The binder covers a patch of strands and adjoining loops, bordered by helices, on the glucose PTS transporter subunit EIIB from Bacilli. Arginines and glutamines project from the strands, and one loop presents a cysteine, an isoleucine and a threonine.

Target sequence: MAQKDYSQLAKAIVAGVGGKENIDSLIHCITRLRFYLKDESKAQTETIKALDGVINVQKASGQYQVVIGNQVTAVYDAVIAEIGADFADEDETAQVVAKTKRKQNLTPWGT

Starting minibinder, 63 residues: SEYRIRRLFARIERMIEQGADQDETNYYLDRLQAMVKASGSQRFMDMHIKLDLMWTRAVAARQ

Here is the predicted structure of the unmutated complex.
Amino acid sequence: MAQKDYSQLAKAIVAGVGGKENIDSLIHCITRLRFYLKDESKAQTETIKALDGVINVQKASGQYQVVIGNQVTAVYDAVIAEIGADFADEDETAQVVAKTKRKQNLTPWGT
Amino acid sequence: SEYRIRRLFARIERMIEQGADQDETNYYLDRLQAMVKASGSQRFMDMHIKLDLMWTRAVAARQ
């Protein structure tokens, strides 16, 4: 069975945030795409919120967060295909490591 | 540990219910994600998803 094609949604999201040139980097969490945008005023938030597959848009911690839900990984992959792997490859892992820093990296739960 | 994950979950749930600052709520959800990912537990991943969607609905209702 062909998996859903998220290429059209990804293109719409990229255009909605102001295009590839407006994106500094992209990471995702378990439900959300998290964009770091150069100029948030270029983002067409109501347009993005109306897209099929987008639950909501939130802004937090300097991030432009597009809430996808369970399909976030597939949508993320489609966005990376659209804008290029340089935006993403290690950011997801590096983000987790940066937040856990040295003390968590040594013994995260203290065992 | 399972206990620490459940305590953090409960704290975030209270923050969402009380309308806590979005930057703070986001920070604790990121910490929860790291702990859940490290646990390897599908059950905790499902709980995290539900909690995140609860937050999404709470924020939407305040817009």

All structures here, and every shift in binding, come from calculation and have not been checked by experiment.

The binder meets the target with its second and third helices. Each variant carries one or more swaps in the parent, the best binder design up to that point.

The first variant changes arginine 4 to tyrosine and asparagine 26 to glutamate, and predicted affinity holds level. Binder position 4 makes no lasting contact either way. Glu26 trades hydrogen bonds to target Ser61 and Gln65 for one to Gln58 and a salt bridge with Arg32. Binder Asp23, Met45 and Trp55 lose contacts, which may offset the new bonds. The parent stays.

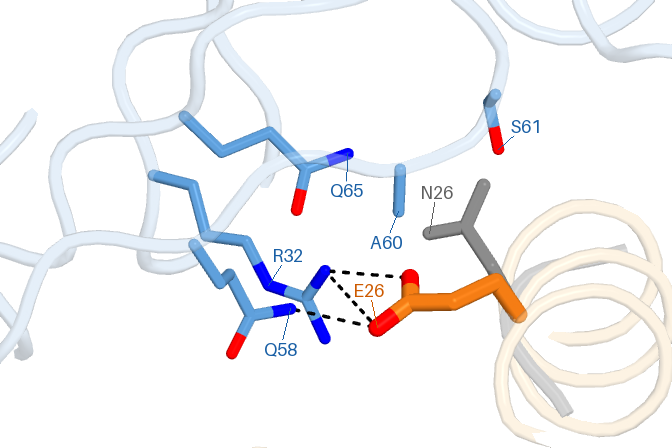
Asparagine 26 to glutamate, with the old side chain gray, the new one orange, and target residues including Arg32, Gln58 and Gln65 blue. These views use one predicted model apiece and draw its polar contacts as dashes; only those that persist from model to model count as bonds in the text.

Swapping arginine 4 to methionine and aspartate 30 to tyrosine is neutral in the calculation. Tyr30 gives up the salt bridge to target Arg34, instead lying against Arg34, Thr93 and Val96 and hydrogen bonding to target Gln63. Binder Met4, Leu8 and Arg11 reach the target's tail, while binder Gln33 loses a hydrogen bond. The wider footprint brings no predicted advantage, and neither swap is kept.

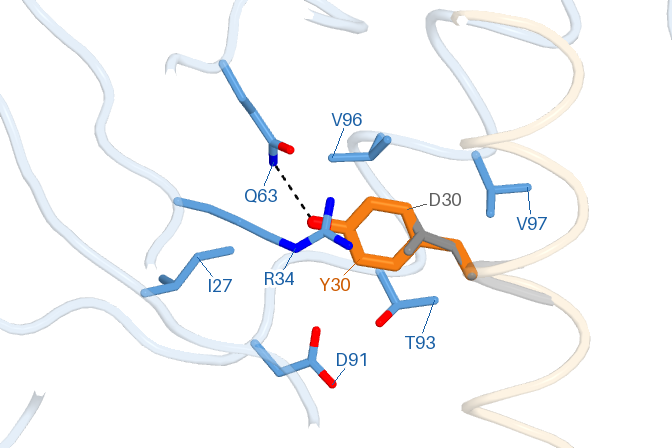
Aspartate 30 to tyrosine, near target Arg34, Gln63, Thr93 and Val96.

Valine 59 to isoleucine gives a poorer predicted binder and is dropped. Binder Val59 rests on target Gln58, whereas the variant cannot be placed reliably. There may be little room for an extra carbon.

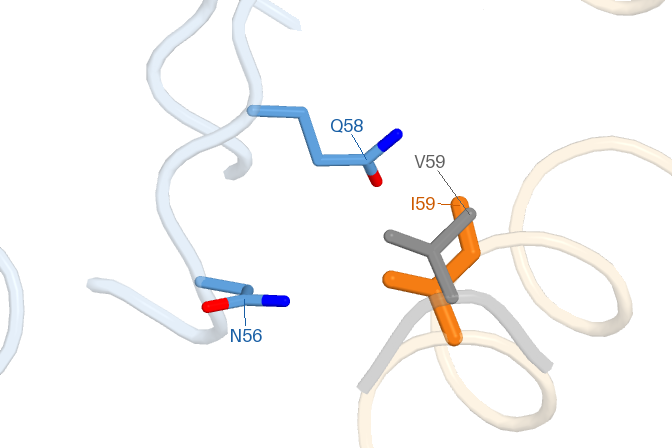
Valine 59 to isoleucine, beside target Asn56 and Gln58.

Glutamine 33 to glutamate is favored by the calculation. Both side chains touch target Cys29 and hydrogen bond to the backbone of Ile30, but glutamate also nestles against Ile30. A carboxylate is a strong hydrogen bond acceptor and may suit this loop better. This variant becomes the parent.

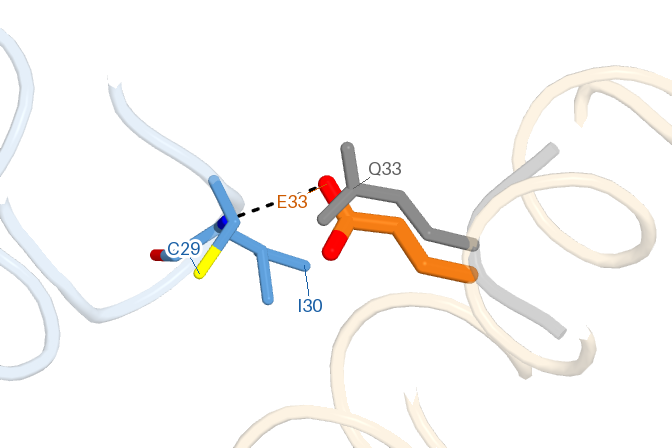
Glutamine 33 to glutamate, with target Cys29 and Ile30.

With isoleucine 49 to histidine, predicted affinity falls sharply. Binder Ile49 sits against target Ile30 and Thr31, and the variant yields no dependable model of the complex. A polar ring is probably a poor substitute in this hydrophobic contact, so isoleucine remains.

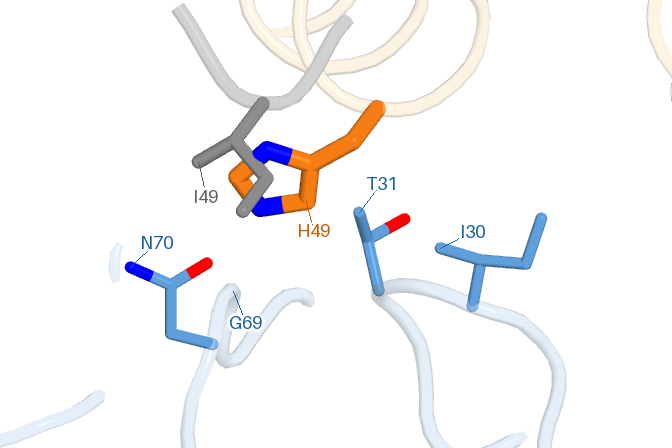
Isoleucine 49 to histidine, among target Ile30, Thr31, Gly69 and Asn70.

Asparagine 26 to phenylalanine brings a large predicted loss and is discarded. Binder Asn26 touches target Ala60 and hydrogen bonds to Ser61 and Gln65; with phenylalanine, the binding arrangement is uncertain. Since glutamate is tolerated here, the site seems to accept polar groups more readily than a bulky nonpolar ring.

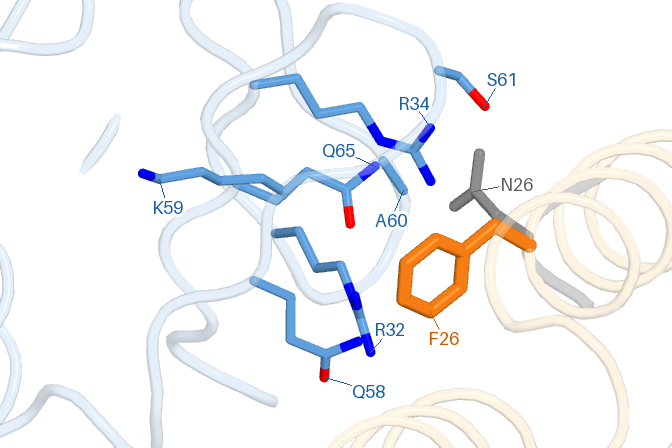
Asparagine 26 to phenylalanine, overlaid on the parent's pose near target Ala60, Ser61 and Gln65.

The next variant combines glutamate 24 to glutamine, asparagine 26 to glutamine, histidine 48 to leucine and aspartate 52 to serine, and it is a better predicted binder. Binder position 24 has no stable partner before or after. Gln26 keeps only the bond to target Gln65, and Leu48 takes over the contact with target Ile30, plausibly a better hydrophobic match. Ser52 still touches and bonds to target Thr31 but forfeits the salt bridge with Arg32.

Elsewhere, binder Gln22 and Trp55 gain contact with target Gln58, and binder Leu53 replaces Ile49 against target Thr31. No single swap can be credited, and all four pass into the parent.

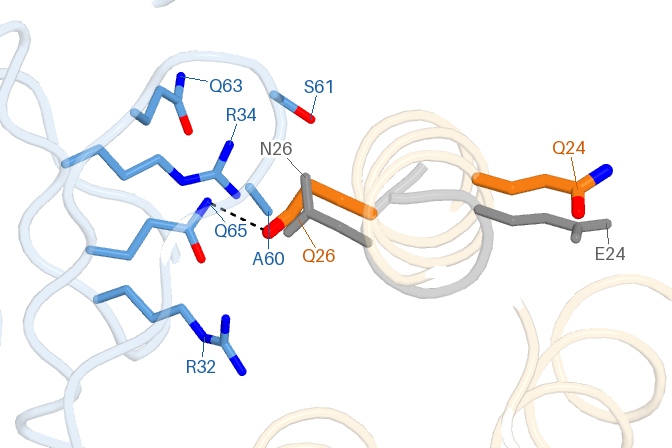
Asparagine 26 to glutamine and glutamate 24 to glutamine, with target residues including Ala60, Ser61 and Gln65.

Glutamine 63 to lysine is expected to reduce affinity. The binder's terminal glutamine hydrogen bonds to target Lys49 and Asn56, while lysine finds no lasting partner, perhaps because Lys49 repels it. Glutamine is retained.

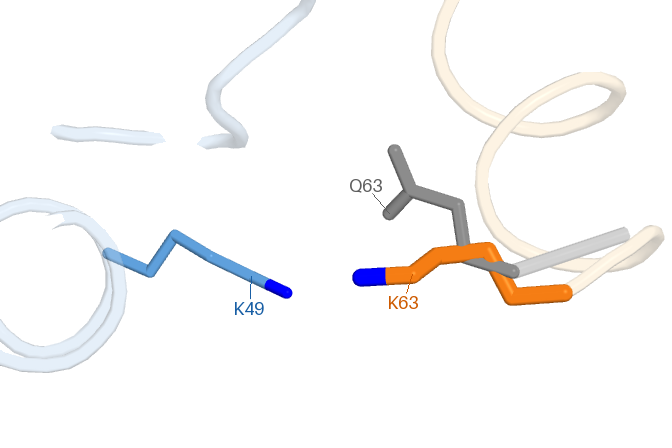
Glutamine 63 to lysine, beside target Lys49.

Arginine 6 to leucine leaves predicted affinity essentially unchanged and is not adopted. This position lies on the binder's first helix, where neither side chain engages the target steadily.

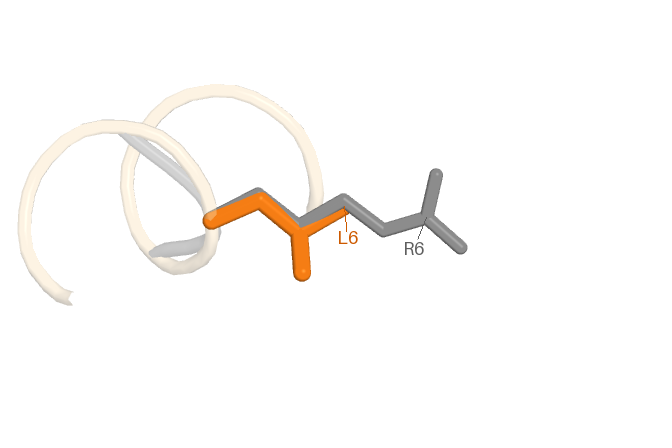
Arginine 6 to leucine, with no target residue near enough to draw.

Changing glutamine 22 to aspartate and alanine 34 to valine produces a predicted gain. Binder Gln22 lies against target Gln58 and bonds to it, whereas Asp22 only grazes it. Binder Val34 settles on target Thr93 and Ala94, where alanine hardly reaches Thr93. The added packing could help, but this variant cannot separate the two effects. Both swaps go forward.

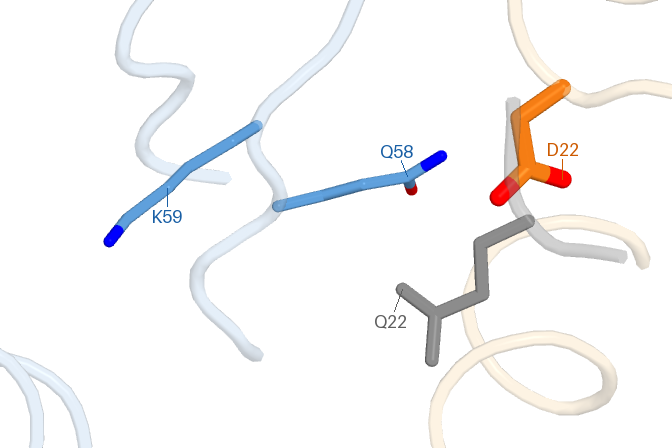
Glutamine 22 to aspartate, next to target Gln58 and Lys59.

The calculation disfavors aspartate 22 to histidine. Binder His22 merely brushes target Gln58, Lys59 and Ala60, and binder Gln63 loses its bond to target Asn56. Aspartate itself makes little contact in this parent, so the local contacts do not explain the difference. Aspartate stays.

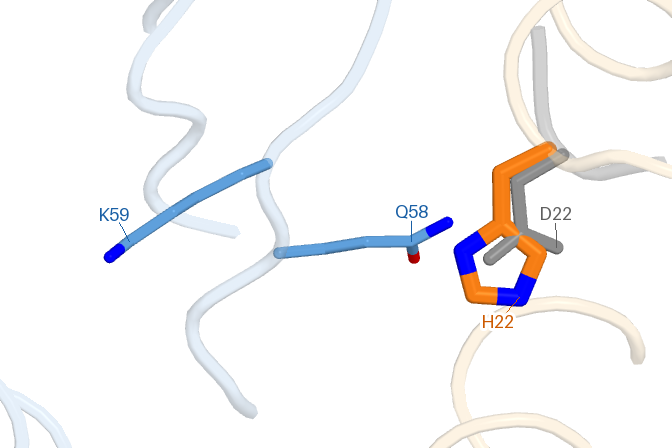
Aspartate 22 to histidine, with target Gln58 and Lys59.

On swapping tryptophan 55 to tyrosine, predicted affinity rises. Either ring lies against target Arg32, but tyrosine hydrogen bonds to Gln58 where tryptophan only touches it. Binder Asp22 and Asp23 also gain bonds, to target Gln58 and Ser61 respectively. The smaller ring with its hydroxyl may let this polar network settle, and Tyr55 joins the parent.

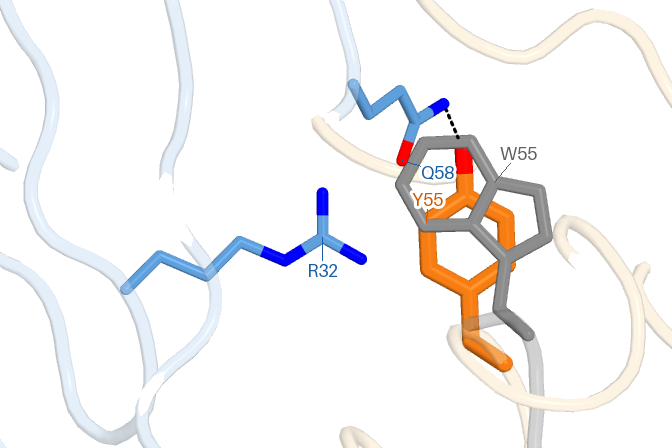
Tryptophan 55 to tyrosine, beside target Arg32 and Gln58.

Aspartate 22 to leucine is strongly disfavored by the calculation and is set aside. Leucine cannot keep the hydrogen bond to target Gln58, and the binder shifts. Binder Gln26 picks up bonds to target Arg32 and Ser61, but binder Tyr55 and Thr56 lose their hydrogen bonds and Tyr27 leaves target Thr100. Together with the histidine result, this suggests that position 22 suits a small polar side chain.

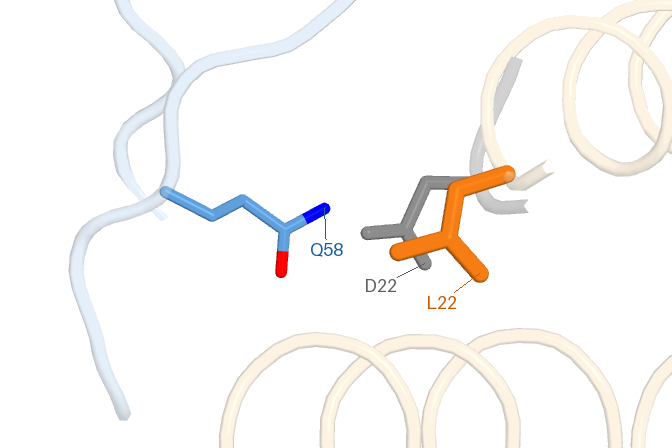
Aspartate 22 to leucine, near target Gln58.

Reverting glutamine 26 to asparagine and valine 34 to alanine gives a predicted loss. The shorter Asn26 bonds to target Gln65 alone, where Gln26 in this parent also reaches Gln58. Binder Ala34 loses touch with target Thr93, and binder Asp23 loses a bond to target Ser61. Either swap could be responsible, and neither is kept.

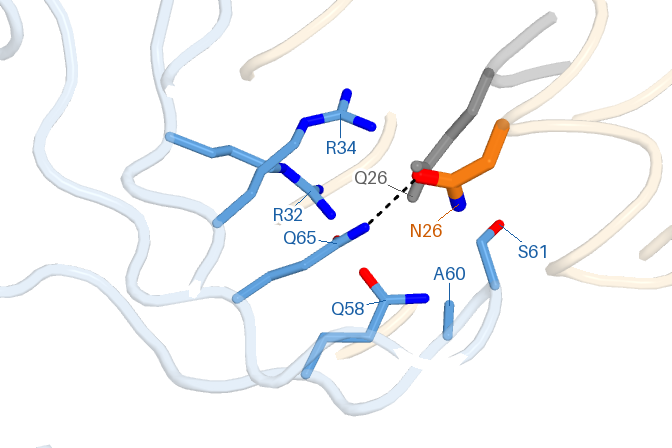
Glutamine 26 to asparagine, among target residues including Gln58, Ser61 and Gln65.

Threonine 56 to glutamate makes a far poorer predicted binder. Both residues touch target Val67, and the hydrogen bond to Arg32 becomes a salt bridge. However, binder Ser52 and Gln63 lose their bonds to target Thr31 and Asn56. Fitting a longer, charged side chain beside a valine may cost more than the salt bridge returns, so threonine remains.

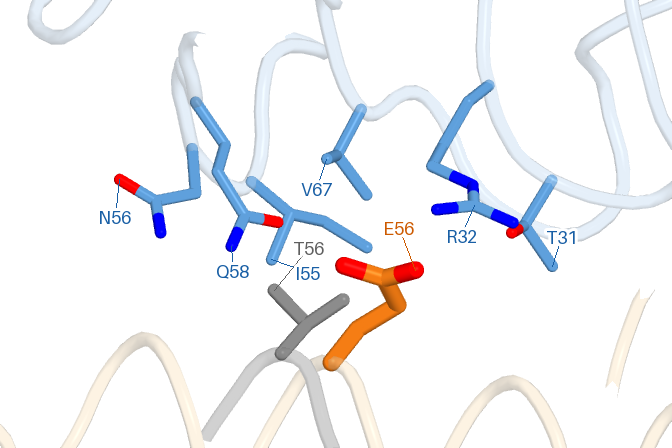
Threonine 56 to glutamate, near target Thr31, Arg32, Asn56 and Val67.

Valine 34 to lysine makes no appreciable difference to predicted affinity. Lysine gives up the contact with target Thr93, and binder Tyr27 parts from target Thr100, which suggests that neither contact is essential. The parent keeps its valine.

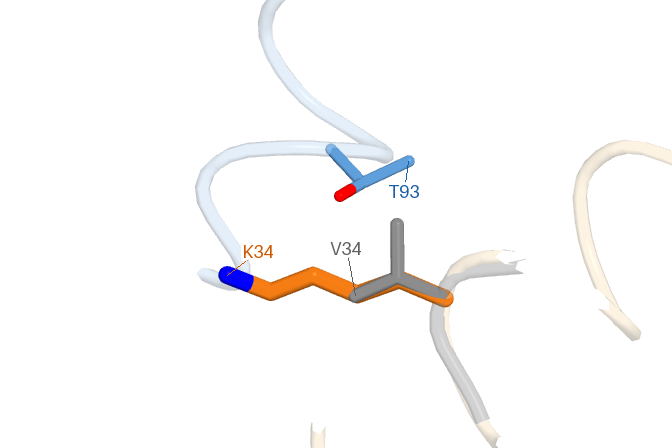
Valine 34 to lysine, beside target Thr93.

The best design overall is the parent formed by tryptophan 55 to tyrosine, a far better predicted binder than the starting design. It carries Asp22, Gln24, Gln26, Glu33, Val34, Leu48, Ser52 and Tyr55.

Final sequence: SEYRIRRLFARIERMIEQGADDDQTQYYLDRLEVMVKASGSQRFMDMLIKLSLMYTRAVAARQ

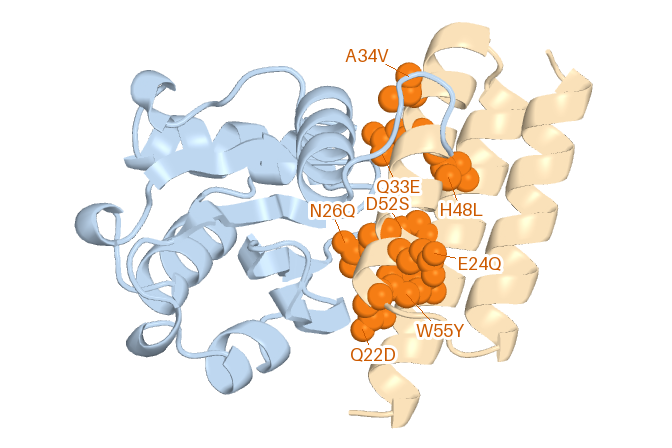
The whole final complex, with the target pale blue, the binder pale orange, and side chains that differ from the start as orange spheres.

Against this target, the predictions favor hydrophobic contact at the loop and a hydrogen bond network across the strands. Binder Met45, Leu48 and Ile49 gather around target Ile30, and binder Glu33 bonds to its backbone. Binder Ser52 and Leu53 meet target Thr31. Over the strands, the preferred binder has a small acid at 22, a glutamine at 26 and a tyrosine at 55, all bonding to target Gln58. It also keeps compact residues at 56 and 59 and a neutral amide at 63. Binder positions 4, 6, 30 and 34 appear more tolerant.

The calculations argue against leucine or histidine at binder position 22, a nonpolar ring at 26, a polar ring at 49, a long acid at 56, extra bulk at 59 and a positive charge at 63. Although the target offers two arginines here, neither variant that adds a salt bridge is favored, so side chains that fit and preserve neighboring hydrogen bonds look more promising than charge pairing alone.